The target is ribonuclease 3 from Clostridia, possibly a single domain of it.

Target sequence: MLDQVMKALGYTFRDEALLRRALTHPSMGKNDNQRLEFLGDAVLQYLMSDALYQAHPDEREGALTHRRALLVCEAALSPIAKKLGLGEALIMDRGEELTGGREKPSVLCDTMEAVLAAVYLDGGMEAARGVVERCWPEEGEVSRPLQDAKGALQEVLQKDGGDAPTYEITGQSGPPHAPVFRATVYRYGKALAEGEGKTKKQAEQAAALAALQQIQNS

Starting minibinder, the initial reference: GSGSSSSDSPEEIREEGERIVILFRSGKMTDPQAISHVADLLLPVLEGDDLAKAEQALENAEAFEEAFRESPYRSPVQRFVAELRQLVERLR

The two are predicted to dock like this:
């Protein structure tokens, strides 16, 4: 159990008793994770504030505060804790287990914070930063342009083993120095949708997005 | 760009919001990725005082609320809706 958690975190504890305490639910009545949770909240708030400050130099404090809330809320922490196997590793009494404690979002969220505090106490702030960087979704990945509609359409259309869609540039307009391209996406020779863009590739992405919308609305 | 062209007009806000919903429903984005795009779209509007943008952003936020109905981020999206409703009422 502890070895699996350390592997998932990408961090090997010097003092495994810290990790065991972080995994001890308050229902056990002693040596539980509540004090570690308290510290871990502060560690996480700092690490996320630092990252957001560097990543968004043009934003005011209100926007940075909103973004931080999205990264440290129960909705963000609970799935990360679950993926790391913290639910299975939790030490809790029978009553808490029978009420589904290992899967409660609040319990998983608290445990994630406690584990982060344990990493901080065992390895320092840079060890905790490393865990966050490995385990949280990358901000850069979510900052990428929404340009993968062709891949999404292909996956949707090939779900049952059918052919991939094909694309044609079916029109061009605008002045020569600022053309607007029109693309049509086809499957089995039938036009599914059209899209426009400043480049041929952008037009194909727009056509794919329109096709996805039609499928989702049907 | 830093969102200038994609969020400068109500029509651009509408289009980007529709793109986010379509890609999220397709399964191509994870919930954290999708909520980050939602924040990129809505936070500049919440920081401003343009009624037309706020009204459009509210429509987008209501569509996000439906799309995120079964997401762990349902409550954060509901908060965006509430904040945009308050902004629209203040600007009217």
């Amino acid at each position: 159990m502890l070895d699996q958690v350390m592997k998932a975190l990408g961090y090997t504890f010097r003092d495994e008793a810290l990790l065991r305490r972080a995994l001890t639910h308050p229902s056990m009545g002693k040596n539980d994770n509540q004090r570690l949770e308290f510290l871990g909240d502060a560690v996480l708030q700092y690490l996320m504030s630092d990252a957001l400050y560097q990543a968004h130099p043009d934003e005011r404090e209100g926007a940075l505060t909103h973004r931080r809330a999205l990264l440290v809320c129960e909705a963000a922490l609970s799935p990360i804790a679950k993926k790391l196997g913290l639910g299975e590793a939790l030490i809790m009494d029978r009553g808490e287990e029978l009420t589904g404690g290992r899967e409660k979002p609040s319990v998983l969220c608290d445990t994630m914070e406690a584990v982060l505090a344990a990493v901080y106490l065992d390895g320092g702030m840079e060890a905790a930063r490393g865990v966050v960087e490995r385990c949280w979704p990358e901000e850069g990945e979510v900052s990428r342009p929404l340009q993968d509609a062709k891949g999404a359409l292909q996956e949707v259309l090939q779900k049952d083993g059918g052919d991939a869609p094909t694309y044609e540039i079916t029109g061009q307009s605008g002045p020569p120095h600022a053309p607007v391209f029109r693309a049509t996406v086809y499957r089995y020779g039938k036009a599914l949708a059209e899209g426009e863009g400043k480049t041929k590739k952008q037009a194909e992405q727009a056509a794919a997005l329109a096709a996805l919308q039609q499928i989702q609305n049907s | 760009g830093s969102g200038s062209s994609s969020s400068d007009s109500p029509e651009e806000i509408r289009e980007e919001g529709e793109r986010i919903v379509i890609l999220f429903r397709s399964g191509k984005m994870t919930d954290p990725q999708a909520i980050s795009h939602v924040a990129d779209l809505l936070l500049p509007v919440l920081e401003g005082d343009d009624l037309a943008k706020a009204e459009q952003a509210l429509e987008n936020a209501e569509a996000f609320e439906e799309a995120f109905r079964e997401s762990p981020y349902r409550s954060p999206v509901q908060r965006f809706v509430a904040e945009l409703r308050q902004l629209v009422e203040r600007l009217r």

Every structure and binding effect described here is computed rather than measured.

## Glu47Asn

What does Glu47Asn do in the binder's second helix? Computed binding goes down. Glu47 rests against target Ala63 and hydrogen-bonds through its backbone to target Arg60. Shorter, uncharged asparagine may suit this spot beside an arginine less well, but the mutant cannot be placed reliably enough to tell.

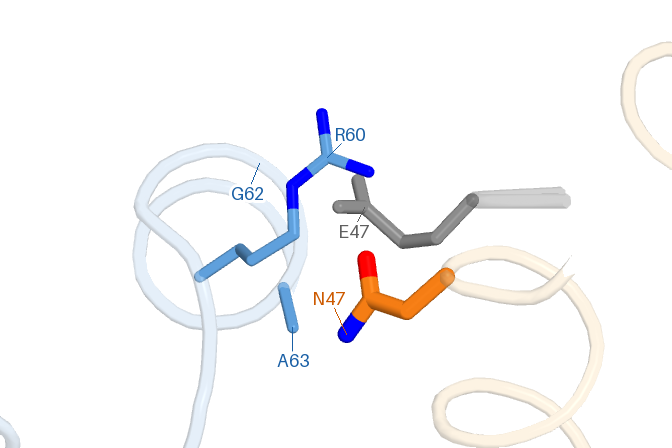
Glu47Asn is shown with the old side chain in gray, the new one in orange, and target Arg60, Gly62 and Ala63 in blue. Each close-up shows one of several predicted models, with close polar atoms joined by dashes; the text goes by what most predictions agree on, which may be fewer bonds.

## Tyr73Phe

How does Tyr73Phe, in a binder loop, compare? It comes out far behind in the prediction. Tyr73 lies against target Ala75 and Ala76. Phenylalanine lacks only the hydroxyl, which suggests that this group matters, although the mutant's own contacts are uncertain.

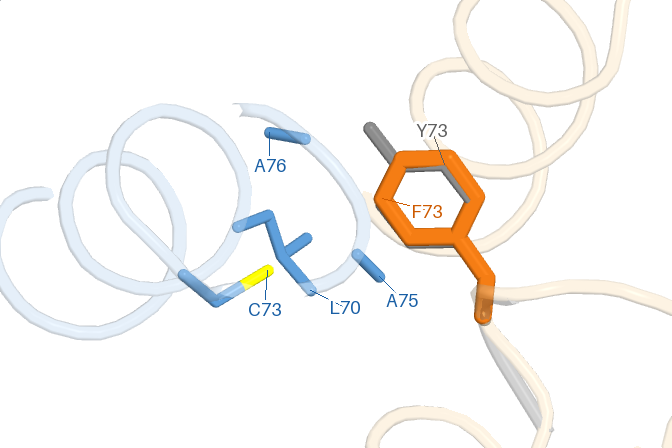
Tyr73Phe is overlaid on the reference pose beside target Leu70, Cys73, Ala75 and Ala76.

## His37Thr

What follows from His37Thr in the second helix? Computed binding goes down sharply. His37 hydrogen-bonds to the backbone of target Val142 and touches target Leu146. Threonine is probably too short to do both, though there is no dependable model of the mutant complex.

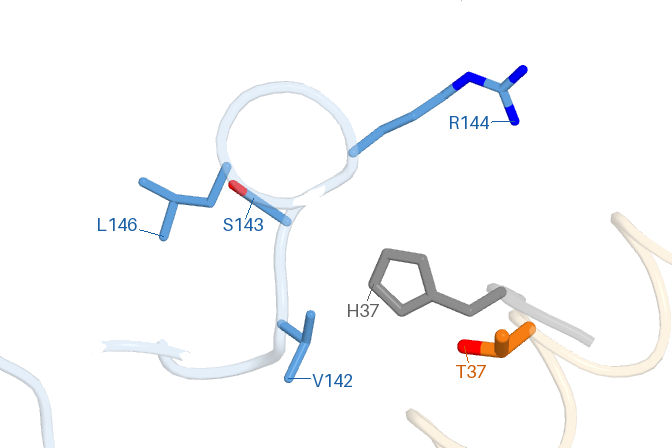
His37Thr appears with target Val142, Ser143, Arg144 and Leu146.

## Gln33His

Does Gln33His, one helical turn earlier, make a difference? The prediction puts it far behind the reference. Gln33 leans on target Val142. A rigid ring may fit poorly where the flexible glutamine lies, but the mutant's placement is unresolved.

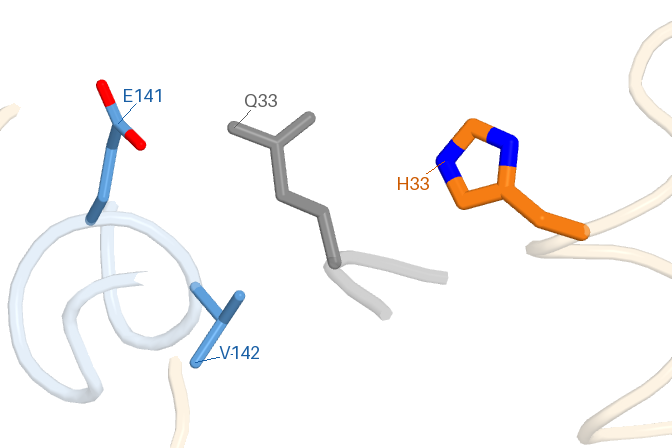
Gln33His is laid onto the reference pose near target Glu141 and Val142.

## Arg25Ile

What happens with Arg25Ile in the first helix? Computed binding goes down by a wide margin. Arg25 lies against target Gln216, and isoleucine replaces its long, charged side chain with a branched hydrocarbon. That may suit a polar neighbor poorly, although the new contacts cannot be assigned with confidence.

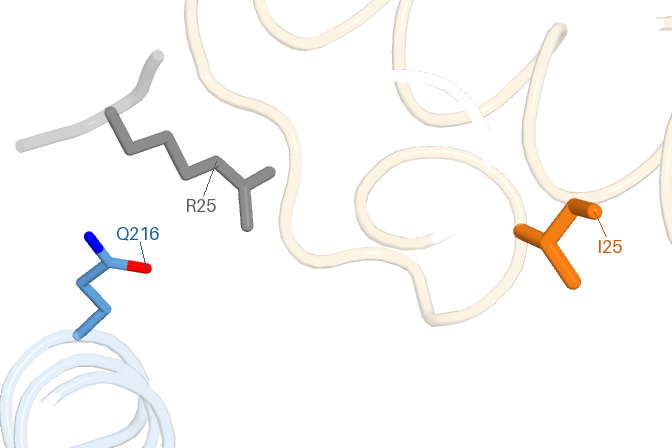
Arg25Ile is superimposed on the reference pose next to target Gln216.

## Pro76Ile

How does Pro76Ile fare in the fourth helix? This mutant comes out behind in the prediction. Pro76 sits against target Leu70. Isoleucine is also nonpolar, so proline's compact shape or backbone constraint may be what counts. How the mutant meets the target remains unclear.

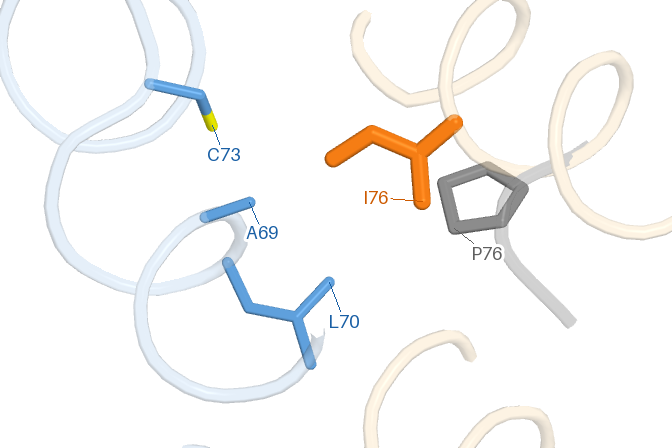
Pro76Ile is shown with target Ala69, Leu70 and Cys73.

## Gln33Lys

What does a positive charge do in the mutant Gln33Lys? Computed binding goes down steeply, and no trustworthy arrangement of the complex emerges. Lysine is flexible, so rigidity alone cannot explain both results at this position. Glutamine's neutral amide seems to suit the site beside target Val142 better than either replacement.

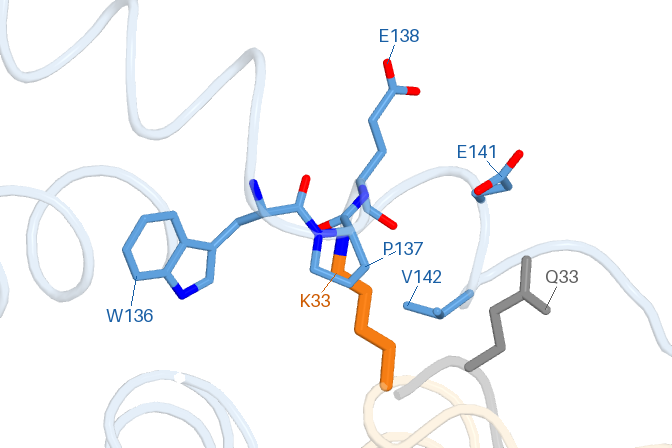
Gln33Lys is placed on the reference pose with target Trp136, Pro137, Glu138, Glu141 and Val142.

## Lys28Ala

What comes of Lys28Ala, in the loop after the first helix? Computed binding goes up greatly, and this mutant becomes the reference. Lys28 touches target Ala152 and forms a salt bridge with target Glu155, whereas alanine keeps only the Ala152 contact. Elsewhere, binder Ser26 meets target Leu212 and binder Asp40 hydrogen-bonds to target Ser143, while binder Leu23 and Tyr73 lose target Leu209 and Ala76, respectively. The smaller side chain may let the loop settle more comfortably, outweighing the lost salt bridge.

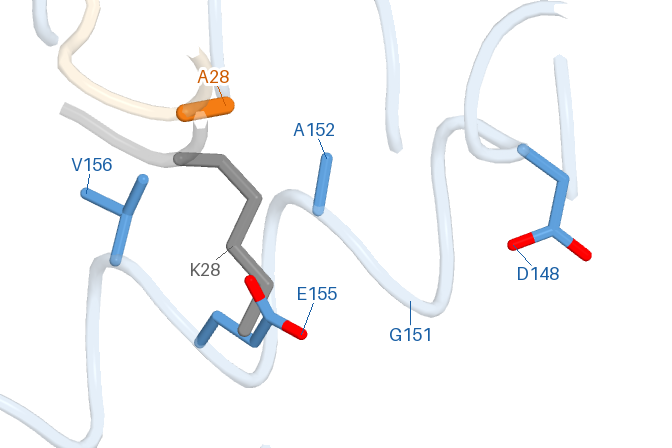
Lys28Ala appears with target Asp148, Gly151, Ala152, Glu155 and Val156.

## Pro32Phe+Ser36Leu

What is the effect of Pro32Phe+Ser36Leu in the second helix? The pair comes out far ahead in the prediction and joins Lys28Ala in the reference. Pro32 touches target Pro137, while phenylalanine reaches target Leu71, Ala76 and Glu138. Ser36 only grazes target Arg67, while leucine lies against target Glu138 and Arg144.

Binder His37 and Asp40 also engage target Arg144, though hydrogen bonds to target Ser143 and Ala63 disappear. The larger nonpolar side chains plausibly fill spare room at the interface, but neither mutation can be credited alone.

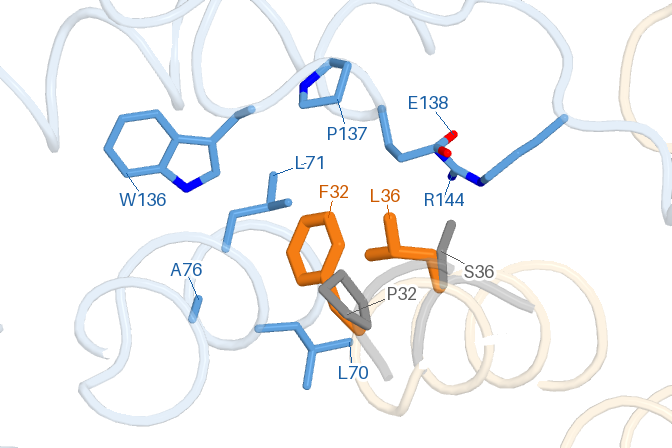
Pro32Phe+Ser36Leu is shown among target Leu71, Ala76, Pro137, Glu138 and Arg144.

## Asp40Trp

Where does Asp40Trp, further along that helix, rank? It falls far behind in the prediction. Asp40 forms salt bridges with target Arg67 and Arg144, whereas tryptophan merely brushes target His56, Arg67, Glu139 and Ser143. Binder Leu36 and His37 gain contacts with target Val142, but these apparently cannot replace a negative charge between two arginines.

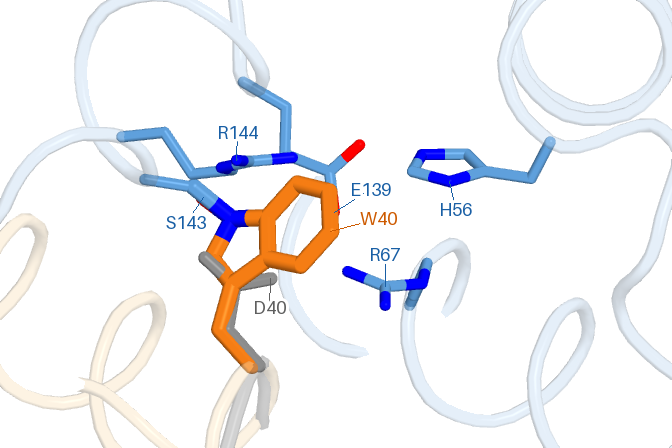
Asp40Trp appears with target His56, Arg67, Glu139, Ser143 and Arg144.

## Leu36Val

How does the design respond to Leu36Val? Computed binding goes down. Valine touches target Val142 in place of Glu138 and Arg144. Binder Phe32 also loses target Ala76, and binder Gly27 and His37 lose hydrogen bonds to target Lys159 and Arg144, respectively. Leucine's longer reach and greater helix preference may help hold this face in position.

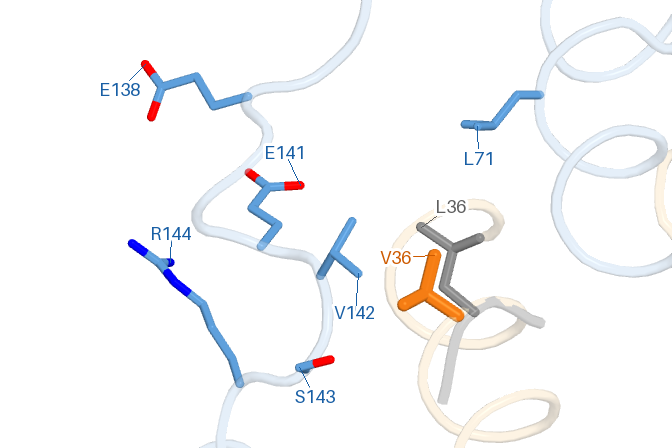
Leu36Val is drawn with target Leu71, Glu138, Val142 and Arg144.

## Glu47Asp

What about Glu47Asp, which shortens the side chain and keeps its charge? Computed binding is about level, and the reference retains Glu47. Aspartate still touches target Arg60 and hydrogen-bonds to its backbone, but gives up the other hydrogen bond to that residue and the contact with target Ala63. Set beside asparagine, tested in an earlier reference, this suggests that charge matters more than length.

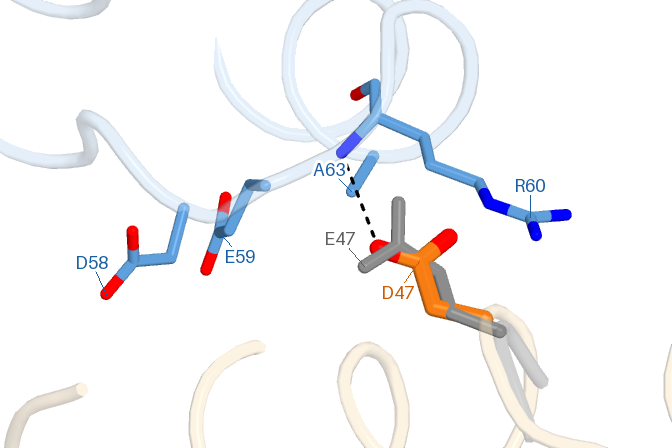
Glu47Asp is shown near target Asp58, Glu59, Arg60 and Ala63.

## Glu16Leu

What does Glu16Leu change in the first helix? Computed binding goes up, and the mutation is carried into the reference. Both side chains touch target Leu146, but leucine offers a nonpolar surface, probably a better match than a carboxylate.

Binder Met29 and Leu36 gain contacts with target Pro145 and Val142, respectively, and binder Gln33 hydrogen-bonds to the backbone of target Glu141. Meanwhile, binder Ile20 leaves target Leu146, and target Arg144 loses its contact with binder Leu36 and its hydrogen bond with binder His37.

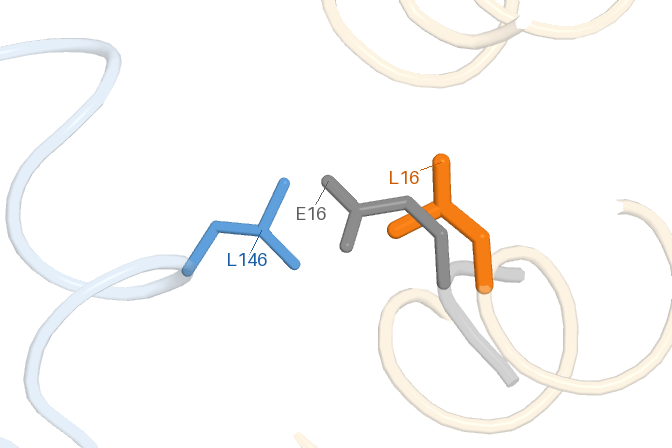
Glu16Leu appears beside target Leu146.

## Ala39Glu+Leu43Tyr

How does Ala39Glu+Leu43Tyr perform in the second helix? The prediction places it behind the reference. Where Ala39 hardly reaches the target, glutamate hydrogen-bonds to target His66 and touches target Leu70. Tyrosine keeps leucine's contacts with target Ala63 and His66, but trades target Arg67 for a hydrogen bond to the backbone of target Gly62. Binder Glu47 loses its hold on target Arg60 and Ala63, so the added bulk may displace this end of the helix. Either mutation, or both, could be responsible.

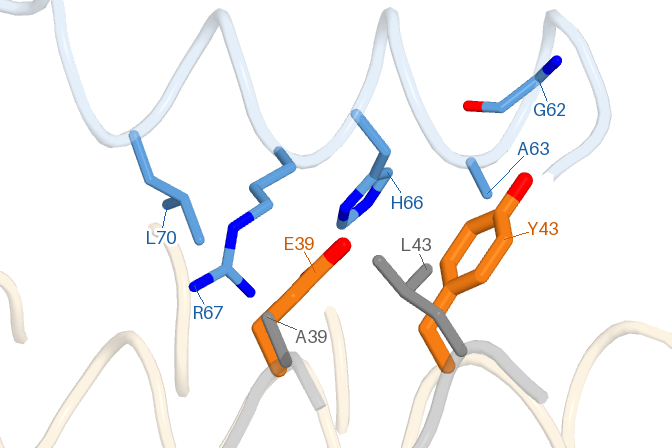
Ala39Glu+Leu43Tyr is shown with target Gly62, Ala63, His66, Arg67 and Leu70.

## Tyr73Leu

What happens when the loop takes Tyr73Leu? Computed binding goes down. In the current reference, Tyr73 hydrogen-bonds to the backbones of target Leu70 and Ala76 and lies against target Leu70, Cys73 and Ala75. Leucine retains only the Ala75 contact. Like phenylalanine, it lacks a hydroxyl, which supports a role for those hydrogen bonds.

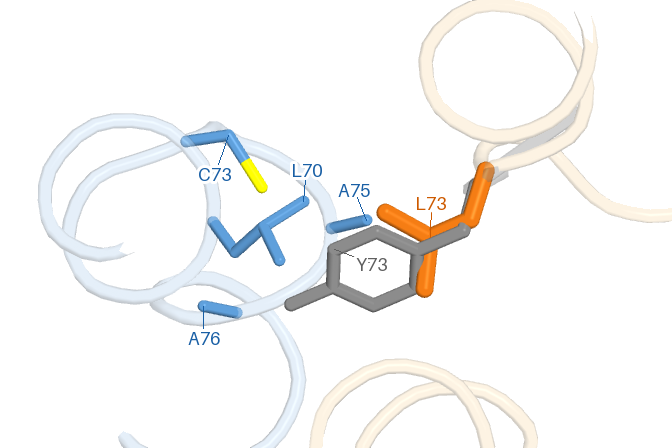
Tyr73Leu appears with target Leu70, Cys73, Ala75 and Ala76.

## Ile22Ala

Does Ile22Ala in the first helix alter the prediction? Computed binding hardly moves, and the reference keeps Ile22. Isoleucine touches target Leu209, Leu212 and Gln213, while alanine reaches only Gln213. Binder Ser26 gains a contact with target Ile215, which may compensate, but the contacts do not fully explain the tolerance.

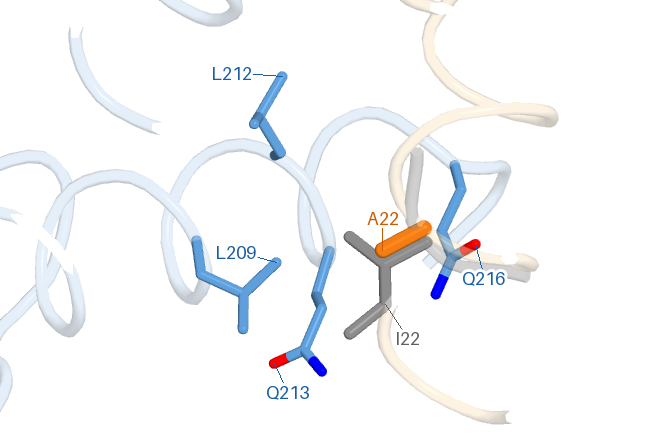
Ile22Ala is drawn with target Leu209, Leu212, Gln213 and Gln216.

## Arg25Trp

How does Arg25Trp compare with the reference? It comes out far behind in the prediction. Tryptophan still touches target Gln216, and binder Ile20 regains target Leu146. However, binder Met29, Phe32 and Gln33 lose their respective contacts with target Pro145, Ala76 and Glu141. Together with Arg25Ile, this suggests that hydrophobic replacements suit the position poorly.

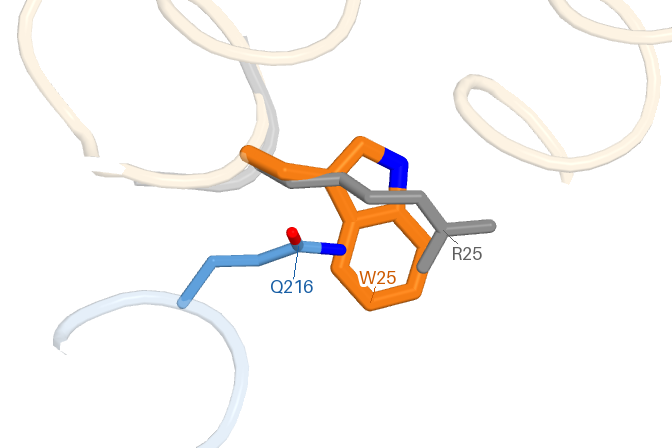
Arg25Trp is shown next to target Gln216.

## Leu43Ala

What results from Leu43Ala in the second helix? Computed binding goes down markedly. Leucine nestles against target Ala63, His66 and Arg67, whereas alanine only skims the surface. It probably leaves a gap that a new contact between binder Phe80 and target Leu70 cannot offset.

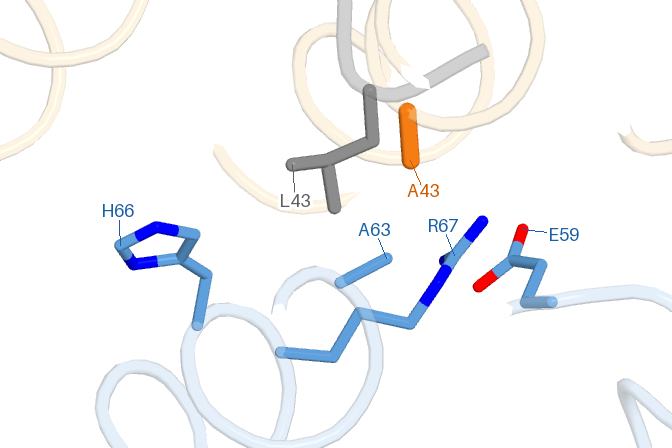
Leu43Ala appears with target Glu59, Ala63, His66 and Arg67.

## What the predictions favor

The best design carries Glu16Leu+Lys28Ala+Pro32Phe+Ser36Leu and comes out far ahead of the start in the prediction, with a confidently modelled interface.

Its sequence: GSGSSSSDSPEEIRELGERIVILFRSGAMTDFQAILHVADLLLPVLEGDDLAKAEQALENAEAFEEAFRESPYRSPVQRFVAELRQLVERLR

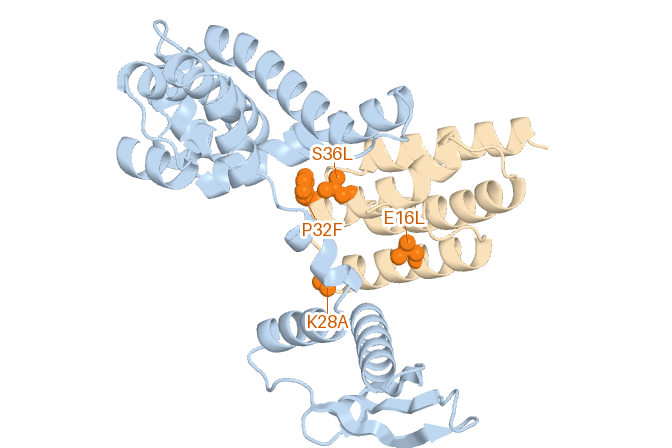
The whole complex shows the target in pale blue and the binder in pale orange, with orange spheres for side chains that differ from the start.

What does this target want from a binder? The predictions favor substantial nonpolar side chains at binder positions 16, 32, 36 and 43. Leu16 meets target Leu146, Phe32 and Leu36 cover the surface around target Leu71, and Leu43 fits against target Ala63, His66 and Arg67. At binder position 28, they prefer small alanine to lysine.

They also favor keeping specific polar groups on the binder: Gln33, His37 and Tyr73 for hydrogen bonds to the target backbone, Asp40 opposite target Arg67, and either acid at position 47 beside target Arg60. Binder Arg25 and Pro76 are preferred to their tested replacements, while position 22 tolerates alanine.

The predictions argue against removing the binder's Tyr73 hydroxyl, shortening Leu36 or Leu43, placing bulky hydrophobic residues at positions 25 or 40, and enlarging positions 39 and 43 together.